# Tuning an antibody against a Rahnella phage tail termination protein

Here is our target, a phage tail termination protein from Rahnella: MTPSMHERFKQWITESGLIAGYKLQMYQWRQLTADKGTQRYAVIQPNGGTPVRNDLGSEFYILLMIVAGQNDVEQPALDAQAIINFTQANPFDDCLGYIENMDATPTPVFTEENRMVLRLQFRIVYGE

And here is the antibody Fv we start from: VH: EVQLQQSGPVLVKPGASVKISCKASGYSLTFSYIHWVRQSNGKSLEWIGRILIALGSASYKHNFKDKASLTVDKSSSTAYMELHSLTSEDSAVYYCARSSSYYWGQGTTLTVSS VL: QAVVTQESALTTSPGETVTLTCRSSTGAVDDSHYPNWVQEKPDHLFTGLIAGTDIRAPGVPARFSGSLIGDKAALTITGAQTEDEAIYFCALEYKDTAVFGGGTKLTVL

Predicted complex (target, then binder):
Amino acid sequence: MTPSMHERFKQWITESGLIAGYKLQMYQWRQLTADKGTQRYAVIQPNGGTPVRNDLGSEFYILLMIVAGQNDVEQPALDAQAIINFTQANPFDDCLGYIENMDATPTPVFTEENRMVLRLQFRIVYGE
Amino acid sequence: EVQLQQSGPVLVKPGASVKISCKASGYSLTFSYIHWVRQSNGKSLEWIGRILIALGSASYKHNFKDKASLTVDKSSSTAYMELHSLTSEDSAVYYCARSSSYYWGQGTTLTVSS
Amino acid sequence: QAVVTQESALTTSPGETVTLTCRSSTGAVDDSHYPNWVQEKPDHLFTGLIAGTDIRAPGVPARFSGSLIGDKAALTITGAQTEDEAIYFCALEYKDTAVFGGGTKLTVL
């Protein structure tokens, strides 16, 4: 059984060890009821793609959204940069295929509760 | 293939400082956290701290903040831990490990004896 | 200060299924704690088994699996073998720091 691309991305990012301390979520960010404002989140969103006919490879886009705690900026910014650097150093994975980060440095946005949000976009090419 | 090679065993007197090295091979480790852990008397493991080799940022367990200093040499992909003001209670085997904990160094035995 | 608690010792037999658990003093364990499992064999030989709750390291036998069960992280050995006799540590991460459990000595008779 072949896992979906977002499941393969989840495995890849988890194996990097760079999202330790982040609550992993799929599709959309949901603040946990127990979160008093300090929980960090990593949200994996499939962000489109184009299956390639005649199998030169399939192209997939993944958005990784890093949601910091309230007033929590420095370490999540370092973690996001580390993920970008890790991708640049390791653009090939046996399970995921070719992966590249599409943005050099993400522009932070802030929620009403003053959580920093960093959006990392990835292009994945998987071929048989 | 990822490998972590640590410096050899060290025997020192109380009050000394030592520096233990952990050389990473494998490109992915340059952009990962290296964790430092010790095991005293062959029993429990204590997490000391971690450092991100590419960016040099370090975090420490509270009780080791004044005992340990983590640094990196990015050009050689080598992480260092300096231990200060050693006492006999610091005698242990010290390990470096990758942040996913798949790969551990072989350990560095530190003996602090008068 | 978080405390991570494991069974001190467990005994099993070849072919049986055994589950080791890892509890946090801070509450329920989830993926944000990045549960790791490490095996220690004689002569201080440490081998990582599981990272990020359930991701098996390359070369680790399929009989080792990780999960979350109730409020705990768990390591399950399905069909234990005599060479699985070892000490098993879990580690949980708390934002920027980590804590190891005391280790579980697994005896396979």

The site spans two helical stretches of the target, Lys10 to Ser16 and Gln75 to Ala89, the loop and strand from Gly17 to Leu24, and a polar patch around Thr38, Arg40 and Asp72. Antibody residues are marked VH or VL, and numbering runs sequentially along each chain.

The structures and binding effects here are a prediction model's presumably reasonable guesses, and none has been measured. We compare each candidate with the baseline, the best design so far.

## 1. VH p.Ser28Ile

We begin in CDR-H1, where VH Ser28 just grazes target Phe86 and Asn90. With isoleucine, computed binding goes down, so we keep serine. The antibody can no longer be placed with confidence, which leaves the cause open.

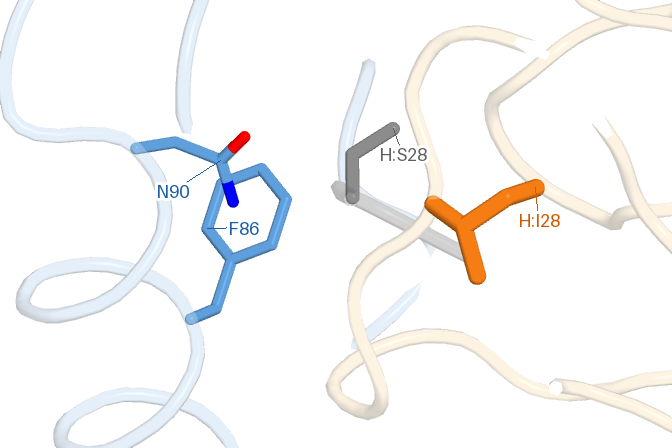
VH p.Ser28Ile laid onto the baseline pose, with the old side chain gray, the new one orange, and target Phe86 and Asn90 blue. The close-ups each come from a single predicted structure, whose polar contacts are dashed; the text goes by what most predictions agree on, which may be fewer bonds.

## 2. VL p.Lys95Arg

In CDR-L3, VL Lys95 rests against target Thr38 and hydrogen-bonds to its backbone, close to the like charge of target Arg40. The predicted effect of arginine is positive, and this becomes the baseline.

The new side chain forms a salt bridge with target Asp72, though Arg40 is still nearby. Elsewhere, VH Leu55 gains contact with target Leu78. Arginine's longer reach and broad charged tip probably let it engage a carboxylate that lysine misses.

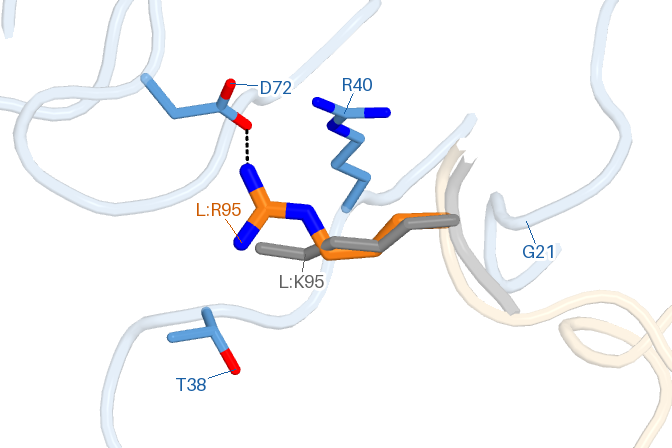
VL p.Lys95Arg with target Thr38, Arg40 and Asp72.

## 3. VH p.Leu52Lys

VH Leu52, in CDR-H2, sits against target Ala82. Make it lysine, and computed binding drops sharply, so leucine stays. There is no reliable structure to inspect, but pressing a charge against alanine's methyl group would plausibly cost hydration and return little.

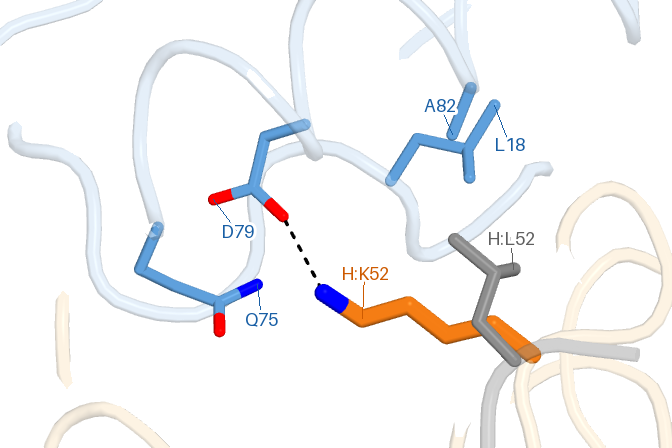
VH p.Leu52Lys with target Leu18, Gln75, Asp79 and Ala82.

## 4. VL p.Ile55Tyr

Over in CDR-L2, VL Ile55 lies along a target helix, touching Gln11, Thr14 and Glu15. Computed binding goes up with tyrosine, and we carry it forward.

The ring touches the same residues, while VH Tyr102 gains a hydrogen bond to target Glu15. A broad ring with a polar tip may suit this rather polar surface better than a branched hydrocarbon does.

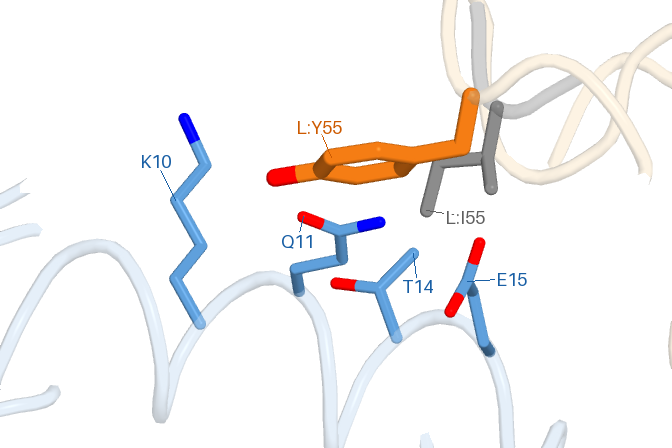
VL p.Ile55Tyr with target Gln11, Thr14 and Glu15.

## 5. VL p.Tyr55Asn

Now VL Tyr55, covering target Gln11, Thr14 and Glu15, becomes asparagine. The predicted effect is strongly negative, and we retain tyrosine. No dependable binding arrangement emerges. Presumably polarity alone is insufficient, and the short amide covers too little of the helix.

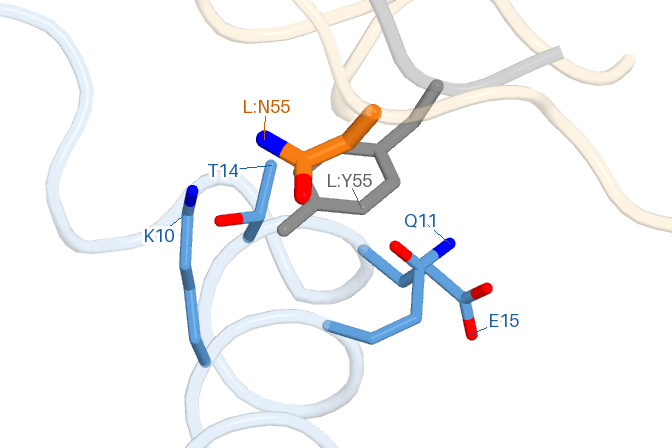
VL p.Tyr55Asn with target Gln11, Thr14 and Glu15.

## 6. VH p.Tyr27Gly / VL p.Tyr34Lys

This candidate replaces two tyrosines. VH Tyr27 has no consistent target contact in the baseline. VL Tyr34, in CDR-L1, nestles against target Thr14, Gly17 and Ala20 and hydrogen-bonds to the Thr14 backbone.

Computed binding falls steeply, and neither mutation is kept. The complex is too uncertain to read. Losing the VL ring is a tempting explanation, but glycine could also loosen CDR-H1, and we cannot separate the two.

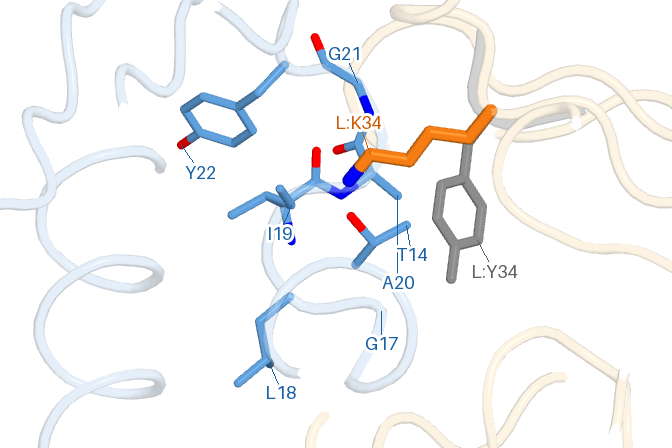
VL p.Tyr34Lys laid onto the baseline pose, with target Thr14, Gly17 and Ala20.

## 7. VL p.Arg95His

VL Arg95 pairs with target Asp72, beside target Arg40. With histidine the predicted effect is negative, so arginine remains.

Histidine only brushes target Ala20, Thr38 and Arg40. The salt bridge is gone, as is the contact between VH Leu55 and target Leu78. A shorter, mostly neutral side chain seems a poor partner for that aspartate.

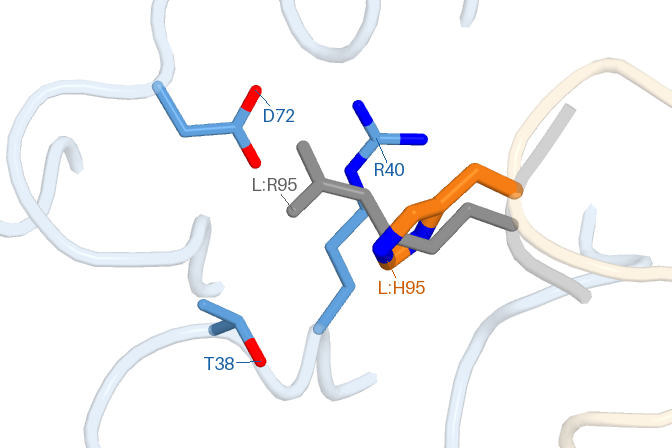
VL p.Arg95His with target Thr38, Arg40 and Asp72.

## 8. VH p.Tyr27Val

Here VH Tyr27, which has no lasting hold on the target, changes on its own. Computed binding is about the same, and the baseline stands.

Valine finds no regular partner either, so the ring appears dispensable. That points toward VL Tyr34 as the costly loss in candidate 6, although valine cannot tell us what glycine does to a loop.

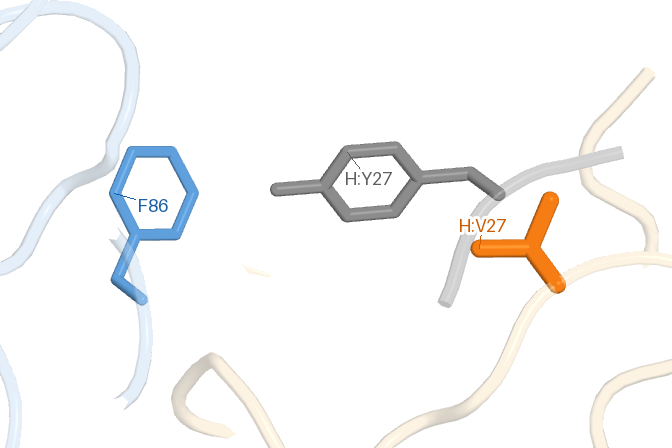
VH p.Tyr27Val with target Phe86.

## 9. VH p.Phe31Tyr / VL p.Glu93Ile

VH Phe31, in CDR-H1, leans on target Asn85, Phe86 and Ala89, while VL Glu93, in CDR-L3, meets target Ala20. When they become tyrosine and isoleucine, computed binding goes up substantially. Both mutations enter the baseline.

Each new residue keeps the old partners, so the contacts alone don't explain the gain. Isoleucine may be a more comfortable neighbor for alanine than charged glutamate, but the credit belongs to the pair.

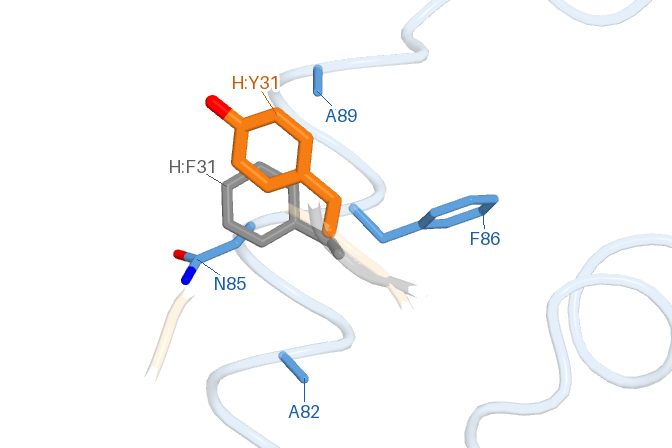
VH p.Phe31Tyr with target Asn85, Phe86 and Ala89.

## 10. VH p.Tyr33Leu

VH Tyr33, in CDR-H1, touches target Leu18 and hydrogen-bonds to target Gln75 and Asp79. The predicted effect of leucine is roughly neutral, and we stay with tyrosine.

Leucine loses those bonds and merely skims target Gly17 and Leu18, while VH Tyr31 lets go of target Phe86. However, VH Ser32 now contacts target Leu18 and Phe86 and bonds to the backbone of target Ser16, which may compensate.

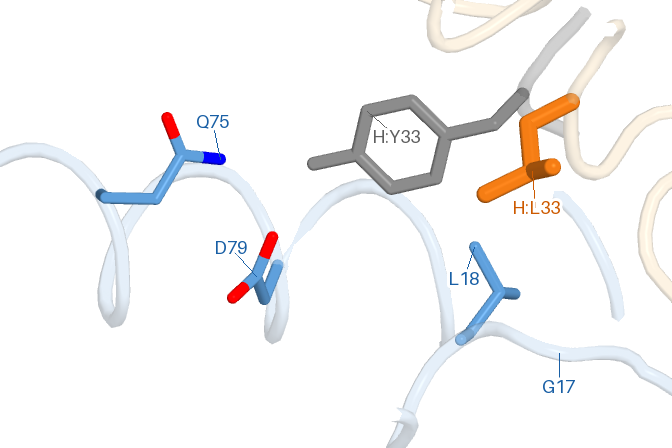
VH p.Tyr33Leu with target Gly17, Leu18, Gln75 and Asp79.

## 11. VL p.Tyr55Phe

This mutation removes just the hydroxyl from VL Tyr55, which lies over target Gln11, Thr14 and Glu15. Computed binding goes down, and tyrosine keeps its place.

Phenylalanine touches the same residues, so no lost contact accounts for this. Alongside isoleucine and asparagine, it suggests that this surface prefers a large ring and a polar tip together.

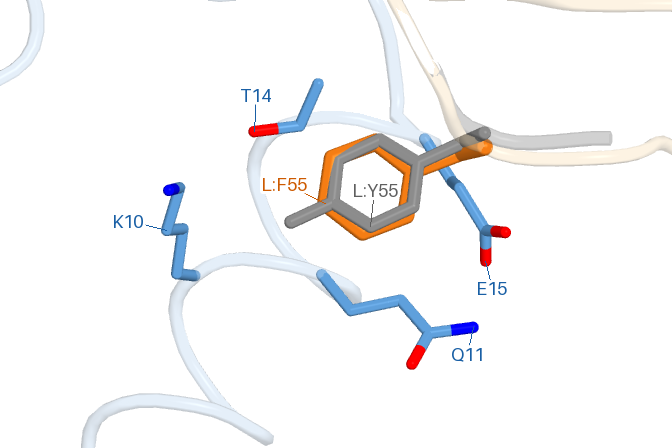
VL p.Tyr55Phe with target Gln11, Thr14 and Glu15.

## 12. VH p.Tyr31Asp

VH Tyr31 spans target Asn85, Phe86 and Ala89. With aspartate, computed binding hardly moves, and the baseline is unchanged.

Only the Phe86 contact survives, so the ring seems to be optional. This hints that VL Ile93 matters more in candidate 9, though that mutation has not been isolated.

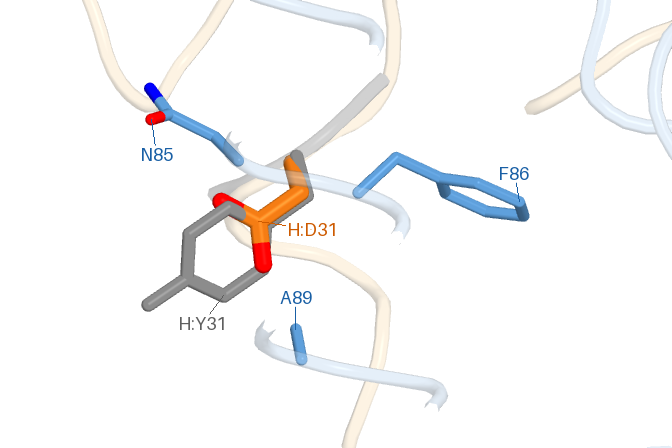
VH p.Tyr31Asp with target Asn85, Phe86 and Ala89.

## 13. VL p.Ser32Gln

In CDR-L1, VL Ser32 makes a backbone-to-backbone hydrogen bond with target Gly21 and sits against target Tyr22 and Lys23. Glutamine leaves computed binding about level and is not adopted.

It keeps the backbone bond and the Lys23 contact, loses Tyr22, and adds a hydrogen bond to target Gln39. The trade is apparently even.

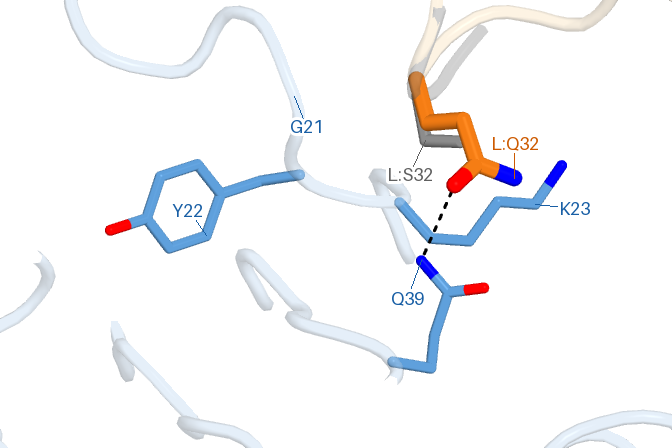
VL p.Ser32Gln with target Gly21, Tyr22, Lys23 and Gln39.

## 14. VL p.Arg95Pro

In the current baseline, VL Arg95 both pairs with target Asp72 and bonds to the backbone of target Thr38. Proline has a large negative predicted effect, so we set it aside.

Both interactions vanish, and proline scarcely reaches target Arg40. Next door, VL Asp96 loses its salt bridge to Arg40 and its contact with target Gln75, while VH Leu55 leaves target Leu78. Proline's constrained backbone probably reshapes CDR-L3, spreading the damage.

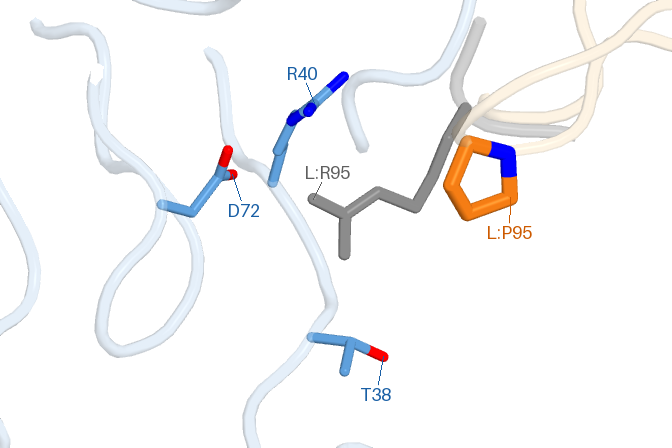
VL p.Arg95Pro with target Thr38, Arg40 and Asp72.

## 15. VL p.Ser32Asp

We return to VL Ser32, which engages target Gly21, Tyr22 and Lys23. With aspartate, computed binding goes down, and serine stays.

Aspartate preserves those contacts and adds a hydrogen bond to target Gln39. But its neighbor, VL Asp31, loses a salt bridge to target Lys23 and a bond to the backbone of target Leu24. Since neutral glutamine is tolerated, repulsion between adjacent acids is a plausible cause.

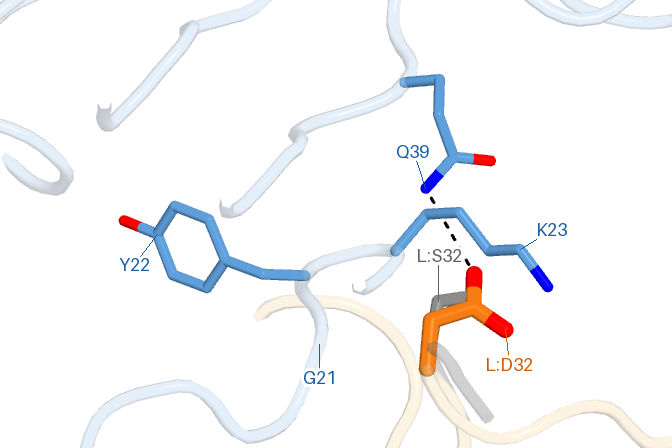
VL p.Ser32Asp with target Gly21, Tyr22, Lys23 and Gln39.

## 16. VH p.Tyr31Thr / VL p.Ile93Met

VH Tyr31 covers target Asn85, Phe86 and Ala89, and VL Ile93 touches target Ala20. Threonine and methionine together have essentially no predicted effect, so the baseline holds.

Threonine retains Asn85 and Phe86, and methionine retains Ala20. This fits a permissive VH position and a VL position that accepts different nonpolar shapes.

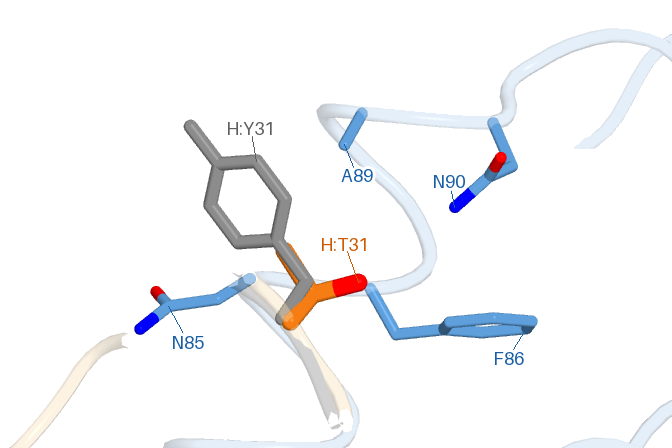
VH p.Tyr31Thr with target Asn85, Phe86 and Ala89.

## 17. VH p.Tyr33Leu / VL p.Arg95Ser

VH Tyr33 engages target Leu18, Gln75 and Asp79, while VL Arg95 holds target Thr38 and Asp72. With leucine and serine, computed binding goes far down, and we keep neither.

The prediction gives no trustworthy placement. Because the leucine alone is neutral in candidate 10, losing arginine is the likely cause, although the mutations could compound each other.

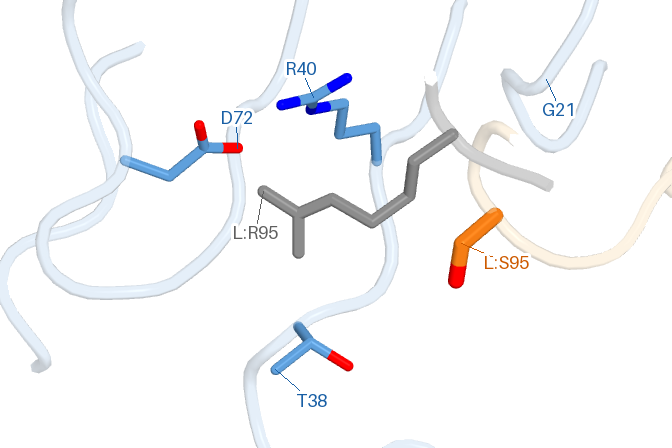
VL p.Arg95Ser with target Thr38, Arg40 and Asp72.

## What this target wants

The best design is candidate 9, with predicted binding far above the start and a confidently modelled interface. It carries VH p.Phe31Tyr / VL p.Ile55Tyr / VL p.Glu93Ile / VL p.Lys95Arg.

Here is its sequence: VH: EVQLQQSGPVLVKPGASVKISCKASGYSLTYSYIHWVRQSNGKSLEWIGRILIALGSASYKHNFKDKASLTVDKSSSTAYMELHSLTSEDSAVYYCARSSSYYWGQGTTLTVSS VL: QAVVTQESALTTSPGETVTLTCRSSTGAVDDSHYPNWVQEKPDHLFTGLIAGTDYRAPGVPARFSGSLIGDKAALTITGAQTEDEAIYFCALIYRDTAVFGGGTKLTVL

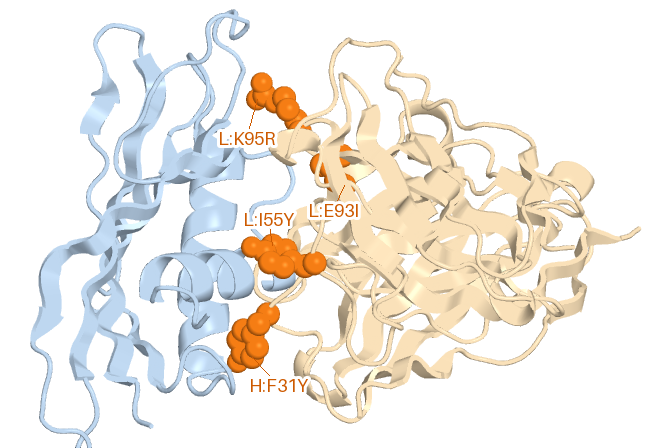
The final complex, with the target pale blue, the antibody pale orange, and the side chains that differ from the start as orange spheres.

The predictions favor arginine at VL 95, reaching target Asp72, and tyrosine at VL 55, covering the target helix around Thr14. They also favor nonpolar leucine at VH 52 against target Ala82. Paired mutations suggest, less firmly, keeping tyrosine at VL 34 and a nonpolar side chain at VL 93, both beside target Ala20. VL Asp31 and VL Asp96 look worth preserving for their salt bridges to target Lys23 and Arg40. There is more freedom at VH 27 and VH 31, and some at VH 33, while VL 32 accepts neutral serine or glutamine.

The predictions disfavor shorter side chains at VL 95, notably proline, and the loss of either ring or hydroxyl at VL 55. They also argue against lysine at VH 52, isoleucine at VH 28, and aspartate at VL 32, where a new hydrogen bond comes with the loss of a neighbor's salt bridge.